# Questions for a helical binder on a JAB1/MPN/MOV34 enzyme

## The starting design and how it sits

Q: What is the target, and what is being changed?

A: The target is a JAB1/MPN/MOV34 metalloenzyme domain-containing protein from Acidobacteriota, possibly one domain of a longer chain. The binder is a 76-residue helical miniprotein. Every structure and outcome here is computed: it is a prediction model's view of the interface, not a laboratory measurement.

Target sequence: MLTLNAGAWSAMVEHARAEYPRECCGVLLGHLDPADEDVRTATVAIPCRNAYDGDQRDRFFIDPGDQLAAQKRARVEDLEVLGFFHSHPDDEAYFSATDLANSWPWYSNVVVSVRNGEVAGAACFRADEERTRADEEQLNLPE

Starting binder sequence: RKKKLERLIRNISQLMDKFVKFFKQNGNFATEEAYKLLFEFFADIGEDLGDFTPEELEEFRREFRKMFEEFKKRLQ

Here is the predicted structure of the unmutated complex.
């Protein structure tokens, strides 16, 4: 279960809108429940550049420098790297085979649907240890 | 403490996977940009090791060797 606080969600929405019709992407930072690492709260969403070397309307690649900077911030602020987010311009919030192949186990992956420049929905997924399937994770948005 | 070591190992593994994919996507392993990213990556690992016990450092060294050998194979 992943809960996004208002600040993290607002940053994700702003980044997704600003990058439309390109896929946006970024890193989620926050906290794990001390009793259950499957209960997570994202308090910071860090917008990252999409460094995909092709058509970004249906592909993304988080800029490695931006991702490294996000991990350094997590260390400095005593936050966990919970996972990542990206957007699907003019499409649904689903986890494609390409998304799964580029994912890593344990992390929460939020997909944000953006239709005509406006956020239309979101869903969250985790890859299994072998990265052969993605399971939907309960996503709690603010409001 | 053991959770902190597990988190560090996980974050390193995930970043190595992304660096491999980035280098393959760009097809150029000798660029100044690639060198800078690798340098920053190894420096960041060093900063995360400061609070570990000698036993934890030995476990980390063992795991890091495995990850680094796989990283080298994937870049060839």
């Amino acid at each position: 279960m992943l809960t996004l606080n208002a600040g993290a969600w607002s940053a994700m929405v702003e980044h997704a809108r600003a990058e439309y019709p390109r896929e946006c992407c970024g890193v989620l930072l926050g906290h794990l429940d001390p009793a259950d690492e499957d209960v997570r709260t994202a308090t910071v969403a860090i917008p990252c550049r999409n460094a995909y070397d092709g058509d970004q309307r249906d592909r993304f690649f988080i800029d490695p420098g931006d991702q490294l900077a996000a991990q350094k911030r997590a260390r400095v602020e005593d936050l966990e790297v919970l996972g990542f987010f990206h957007s699907h311009p003019d499409d649904e919030a689903y986890f494609s085979a390409t998304d799964l192949a580029n994912s890593w186990p344990w992390y929460s992956n939020v997909v944000v649907s953006v239709r005509n420049g406006e956020v239309a929905g979101a869903a969250c997924f985790r890859a299994d240890e072998e990265r052969t399937r993605a399971d939907e994770e309960q996503l709690n948005l603010p409001e | 403490r053991k959770k902190k070591l597990e988190r560090l190992i996980r974050n390193i593994s995930q970043l190595m996977d992304k660096f491999v994919k980035f280098f393959k996507q760009n097809g150029n392993f000798a660029t100044e940009e690639a060198y800078k990213l690798l340098f920053e990556f190894f420096a960041d690992i060093g900063e995360d090791l400061g609070d570990f016990t000698p036993e934890e450092l030995e476990e980390f060294r063992r795991e890091f060797r495995k990850m680094f050998e796989e990283f080298k194979k994937r870049l060839q």

Q: How does the starting design sit?

A: Binder helix 1 lies along the target and supplies most of the modelled contacts. Its R7 pairs with the target's E37 and E80, R10 and Q14 reach the aromatic loop around W104, W106 and Y107, and F22 rests against F61 and P64. Binder helix 2 adds D44 and D48, both near the target's R75. This design is the first baseline.

## Helix 1, with helix 2 beside it

Q: What happens when F22H on helix 1 and D44M on helix 2 are made together?

A: The pair is strongly disfavored by the calculation, and the baseline stays. F22 had covered the target's F61 and P64, while D44 touched L68 and K72 and paired with R75. The model no longer places either new side chain with confidence. One likely factor is that methionine has no charge to offer R75, but the two substitutions aren't separated.

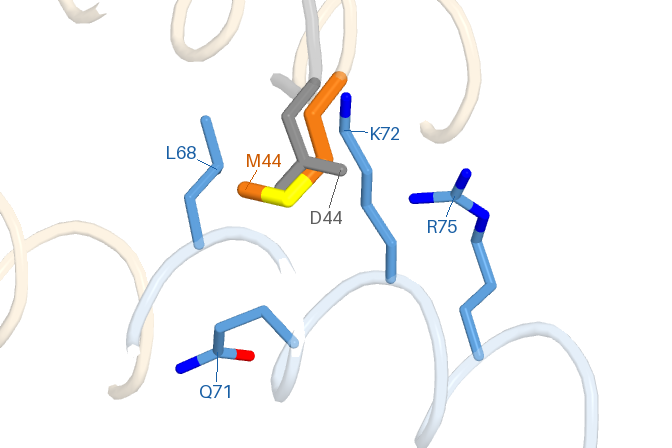
Close-up of D44M, with the old side chain gray, the new one orange and the target's L68, Q71, K72 and R75 blue. Throughout, dashed lines are the polar contacts of just the one model drawn; the text goes by what most predictions agree on, which may be fewer bonds.

Q: What do K3P, near the start of helix 1, and K18N, in its middle, do together?

A: The double change is more likely to bind, by the model, and becomes the new baseline. K18 had lain against the target's Q67 and F84. N18 instead meets F61 and hydrogen-bonds to Q67 and to the backbone of I62. A short, polar amide plausibly suits these polar partners. Position 3 had only slight contact with P34 and E37, and has none that lasts afterwards, so its share is unknown.

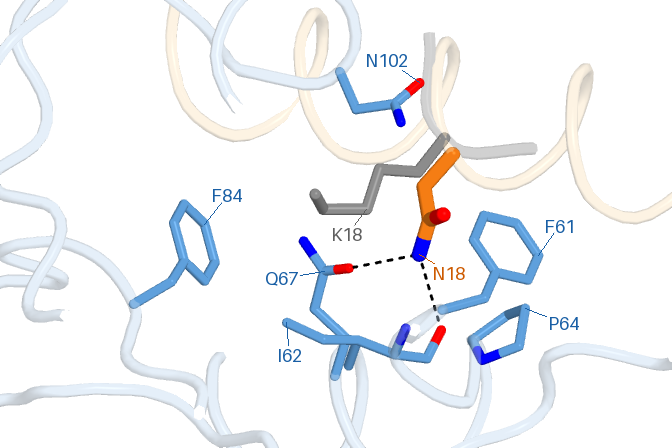
Close-up of K18N, with the target's F61, I62, P64, Q67, F84 and N102.

Q: How does R10D, near the start of helix 1, compare with the baseline?

A: It is disfavored by the calculation, so the baseline is kept. R10 had lain against the target's W106 and Y107, with its backbone hydrogen-bonded to Y107. D10 touches W104 instead, and R7 and D44 each lose a contact elsewhere. Aspartate is shorter and negatively charged, so it probably can't replace arginine's broad reach over the aromatic residues.

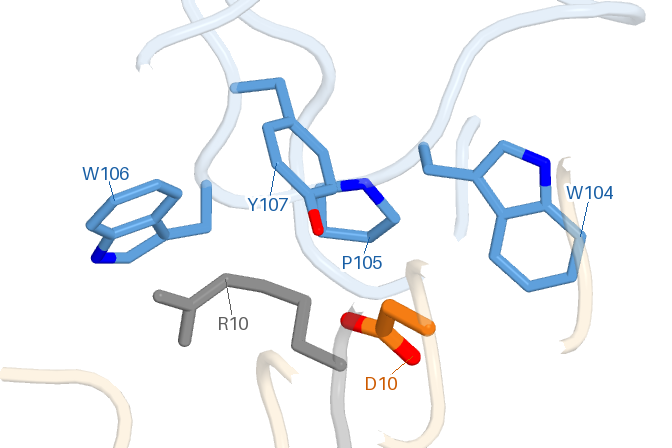
Close-up of R10D, with the target's W104, P105, W106 and Y107.

Q: Further along helix 1, what do F22Y and Q25Y do together?

A: Together they are more likely to bind, by the model, and both join the baseline. Y22 keeps its contact with the target's P64 and meets A51 in place of F61. Q25 gives up hydrogen bonds to the backbone of A51 and D53, and Y25 lies against F61 instead. Added aromatic surface may help here, though which tyrosine matters more is not shown.

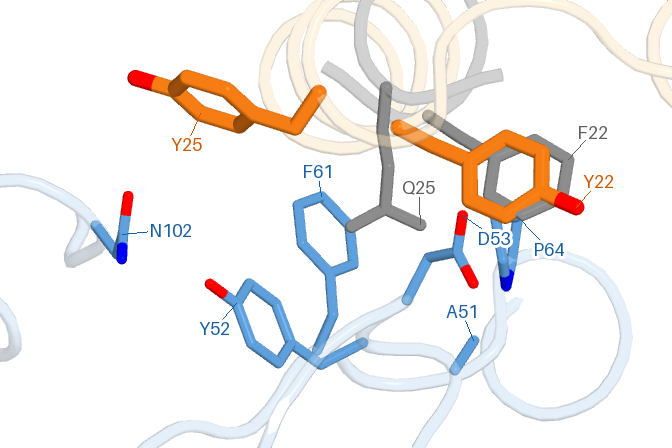
Close-up of Q25Y and F22Y, with the target's A51, Y52, D53, F61, P64 and N102.

Q: What follows from L15P and K21A, both within helix 1?

A: This combination is far less likely to bind, by the model, and is not carried forward. L15 had touched the target's Q67, L68 and Q71; P15 keeps only Q67. A21 still meets F61 but loses the lysine's hydrogen bond to the backbone of A101. Proline tends to disrupt a helix, which may weigh heavily, yet either substitution could contribute.

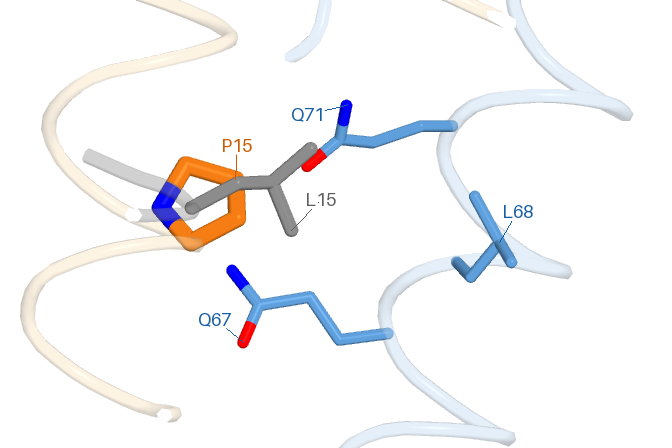
Close-up of L15P, with the target's Q67, L68 and Q71.

Q: How do R10H on helix 1 and D48E on helix 2 fare as a pair?

A: They are strongly disfavored by the calculation; the baseline is unchanged. Locally this is puzzling. H10 still meets the target's W106 and Y107 and gains W104 and a hydrogen bond to the backbone of P105, while E48 keeps the salt bridge with R75. Elsewhere, D17 loses its salt bridge with R131 and K21 its hydrogen bond to A101. Histidine is smaller than arginine and usually uncharged, which may count against it, but the local contacts don't explain so large a drop.

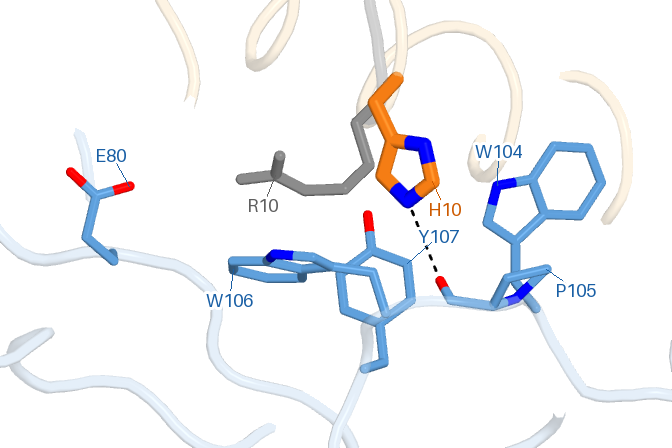
Close-up of R10H, with the target's E80, W104, P105, W106 and Y107.

## The ends of the interface and helix 3

Q: What do R7K on helix 1 and E40K on helix 2 change?

A: Almost nothing: the pair is about as likely to bind as the baseline, by the model, and is not adopted. K7 keeps both the contact and the salt bridge with the target's E80, as expected when one positive side chain replaces another. K40 settles against L68, where E40 had made only slight contact. Nearby, D44 and E47 lose salt bridges with R75, while F23 and N26 gain contacts.

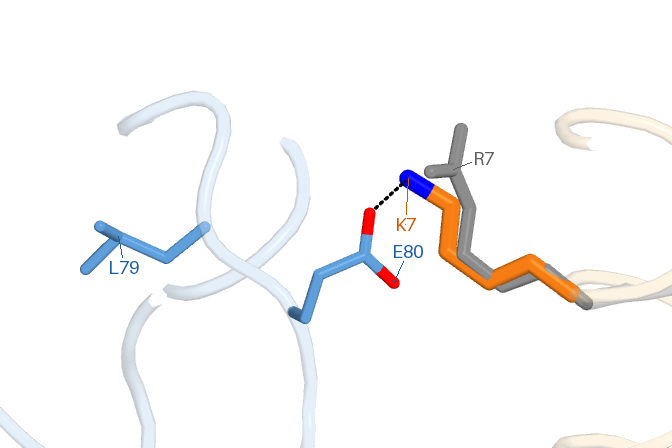
Close-up of R7K, with the target's L79 and E80.

Q: How do S13L and N18S, both on helix 1, compare with the baseline?

A: They are neither favored nor disfavored to any real degree, and the baseline stays. L13 touches the target's W104 just as S13 did, and S18 keeps the hydrogen bond to Q67. Both asparagine and serine are small and polar, which fits their similar behavior here.

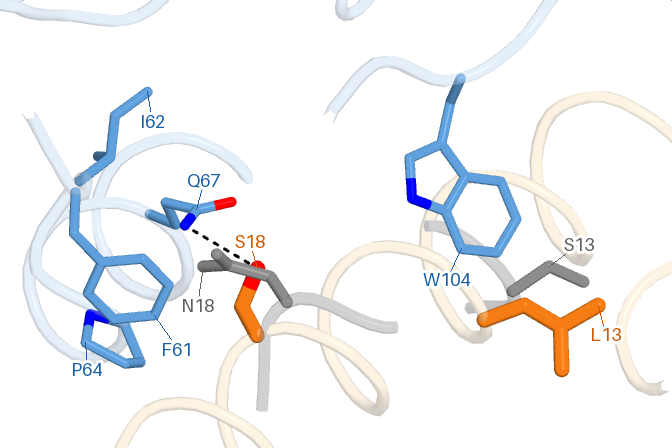
Close-up of N18S and S13L, with the target's F61, I62, P64, Q67 and W104.

Q: K73R lies on helix 3, away from the target. What does it do?

A: It is favored by the calculation and becomes part of the baseline. Neither side chain has a lasting contact with the target, and the positive charge is retained. Elsewhere N26 gains contact with the target's Y52 and F61, and F23 with P64, while D44 and E47 lose salt bridges with R75. These shifts don't clearly explain the gain.

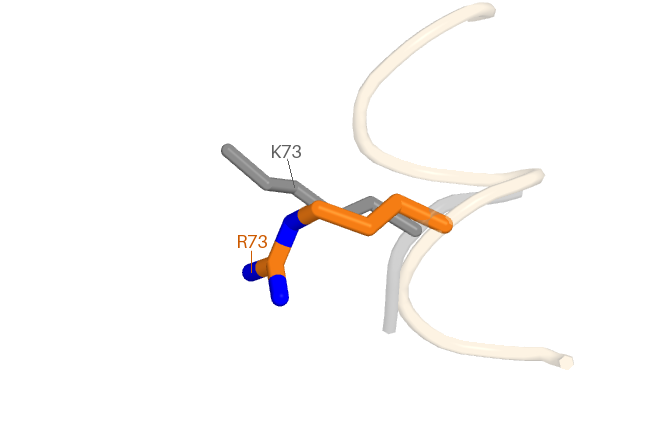
Close-up of K73R, where no target residue is close enough to be drawn.

## D17 and the helix 2 face

Q: What does D17E, in the middle of helix 1, do?

A: It is far less likely to bind, by the model, so D17 remains. Both side chains touch the target's W104, but only D17 forms a salt bridge with R131. Glutamate has the same charge and is one carbon longer, so the tight fit of the shorter acid may matter. Contacts from N11, F23 and N26 are also lost.

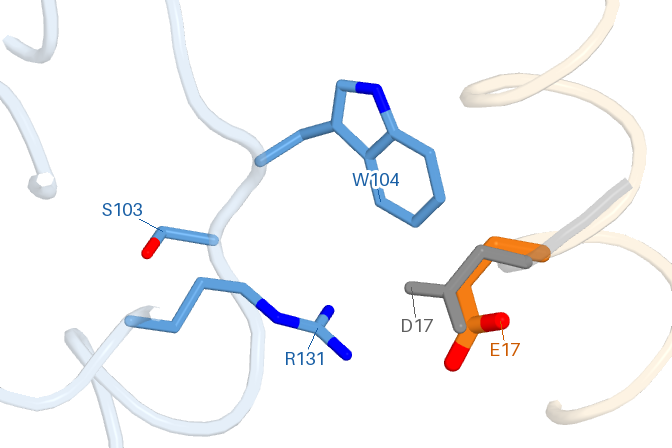
Close-up of D17E, with the target's S103, W104 and R131.

Q: D44S changes helix 2 alone. How does it fare?

A: It is disfavored by the calculation, and the baseline holds. D44 had lain against the target's K72, with its backbone hydrogen-bonded to R75; S44 makes only faint contact with L68 and R75. Serine is small and uncharged, a poorer partner for this positively charged patch. E47 gains a salt bridge with R75, evidently without making up the difference.

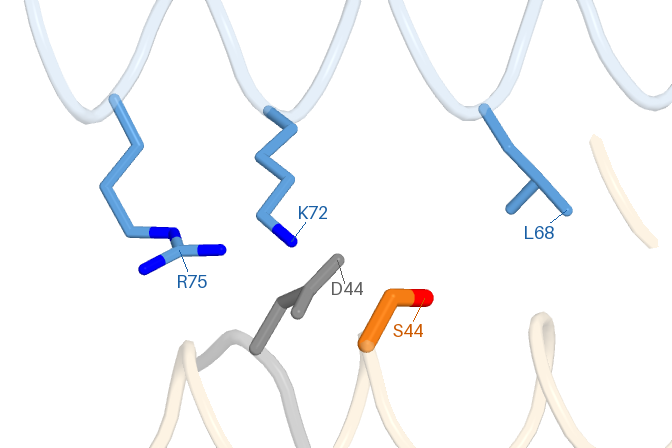
Close-up of D44S, with the target's L68, K72 and R75.

Q: What about F41L and I45T, also on helix 2?

A: Together they are less likely to bind, by the model, and are left out. F41 had covered the target's L68 and Q71, and L41 keeps only L68. I45's faint contact with R75 disappears. Leucine offers less surface than phenylalanine, a plausible part of the loss, though the pair can't be divided.

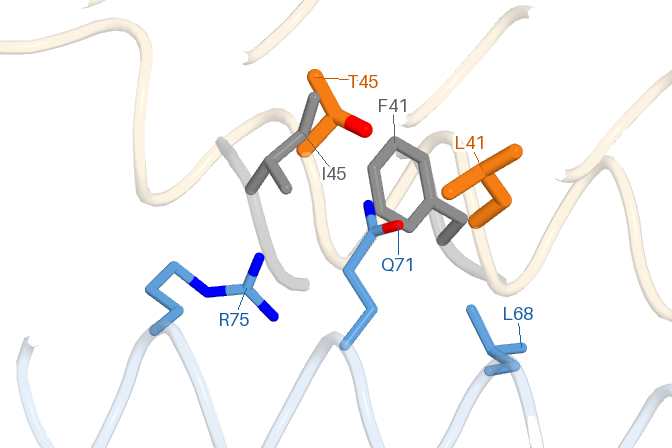
Close-up of F41L and I45T, with the target's L68, Q71 and R75.

Q: E32K reverses a charge on helix 2, away from the target. What is the result?

A: It is strongly disfavored by the calculation, and E32 is retained. Neither residue has a lasting contact with the target. N11, F23 and N26 lose contacts while E47 gains a salt bridge with R75, but this doesn't account for the size of the drop. An effect on the binder itself is possible, not shown.

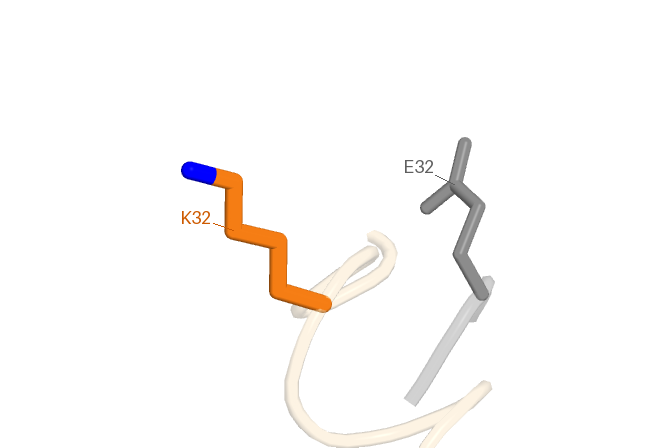
Close-up of E32K, with the old binder laid onto the new pose and no target residue close enough to be drawn.

## The center and far end of helix 1

Q: What does Q14A do on its own?

A: It is far less likely to bind, by the model, and the baseline stays. Q14 had hydrogen-bonded to the target's Q67 and touched F84, W104 and Y107. A14 keeps only Y107. Alanine is too small and nonpolar to replace those contacts, the likeliest reason for the loss.

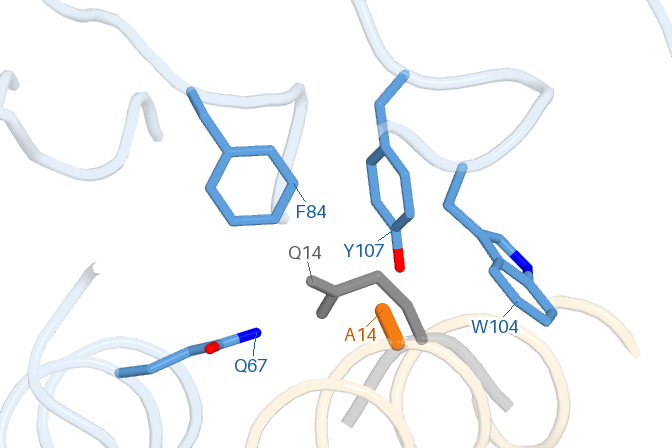
Close-up of Q14A, with the target's Q67, F84, W104 and Y107.

Q: And when Q14A is joined by F41L?

A: The pair is disfavored by the calculation, though less severely than Q14A alone, and is not kept. A14 retains W104 and Y107 on the target but again loses the hydrogen bond to Q67. L41 has only faint contact with L68. Why the drop is smaller with both changes is not clear from the contacts.

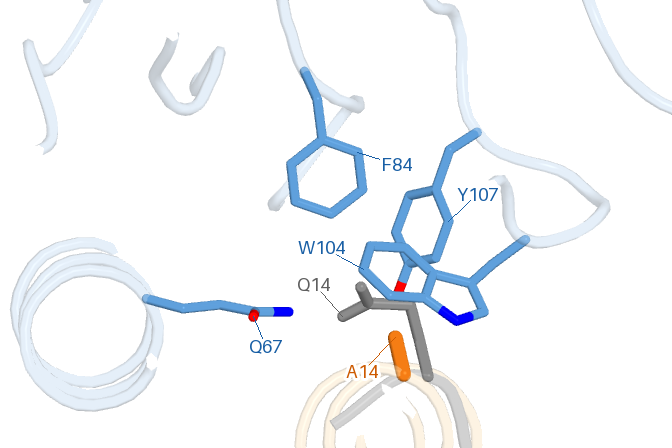
Close-up of Q14A in the pair with F41L, with the target's Q67, F84, W104 and Y107.

Q: How does F41L fare alongside V20A on helix 1?

A: The pair is less likely to bind, by the model, and the baseline is unchanged. L41 keeps the target's L68 but loses Q71, consistent with its smaller surface. Position 20 has no lasting target contact before or after, so V20A's part is uncertain.

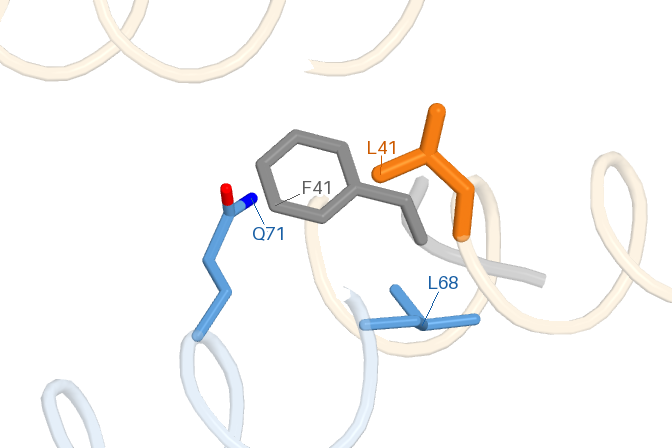
Close-up of F41L, with the target's L68 and Q71.

Q: What do Y25K, at the end of helix 1, and M67L, on helix 3, do together?

A: They are strongly disfavored by the calculation and are not adopted. In this baseline neither Y25 nor M67 has a lasting target contact; K25 gains only a faint one with Y52 and D53. Nearby, Y22 loses A51, F23 loses P64 and N26 its hydrogen bond to the backbone of A51. Exchanging an aromatic ring for a charge may disturb this end, but the cause is unproven.

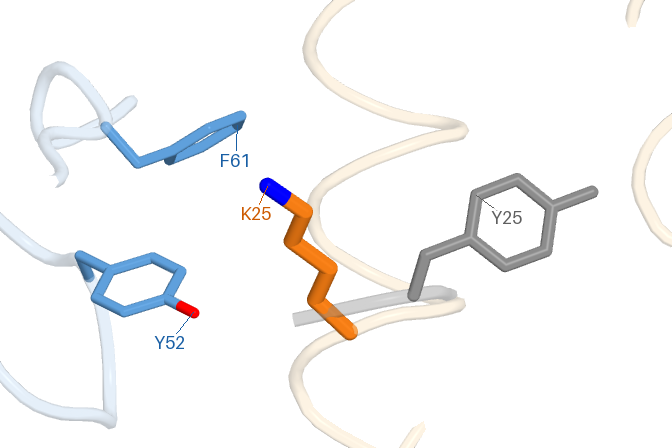
Close-up of Y25K, with the target's Y52 and F61.

## What this target wants from a binder

Q: Which design comes out best?

A: The overall best carries K3P, K18N, F22Y, Q25Y and K73R, and is far more likely to bind than the starting design, by the model.

Best binder sequence: RKPKLERLIRNISQLMDNFVKYFKYNGNFATEEAYKLLFEFFADIGEDLGDFTPEELEEFRREFRKMFEEFKRRLQ

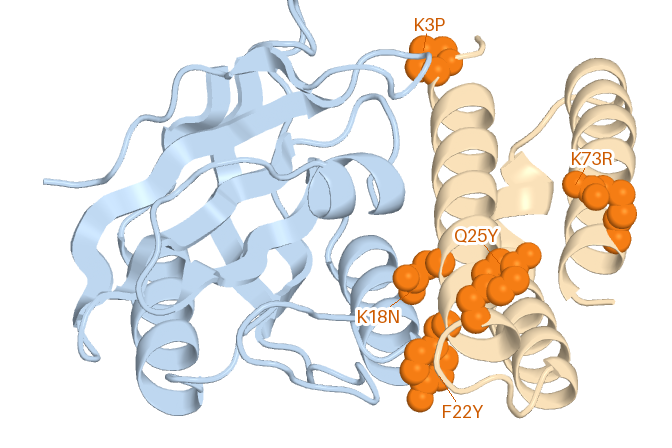
The whole final complex, with the target pale blue, the binder pale orange and the side chains that differ from the start shown as orange spheres.

Q: What do the predictions favor?

A: They favor a helix 1 that presents different chemistry along its length. Position 10 wants arginine beside the target's W106 and Y107; aspartate does worse alone, histidine only in a pair. Position 14 wants glutamine, able to reach Q67, F84 and W104, rather than alanine. Position 17 wants aspartate near R131, not the longer glutamate. At position 18, small polar residues look suitable, and at 22 a large aromatic one, though each was tested only with partners.

On helix 2, aspartate at 44 suits the K72 and R75 patch better than serine. Phenylalanine at 41 looks preferable to leucine over L68 and Q71, but every test of leucine included another change.

The predictions advise against proline within helix 1, with the caution that L15P came with K21A. They also favor arginine at 73 and disfavor lysine at 32, though neither position touches the target: residues outside the interface still deserve care, even when contacts can't say why.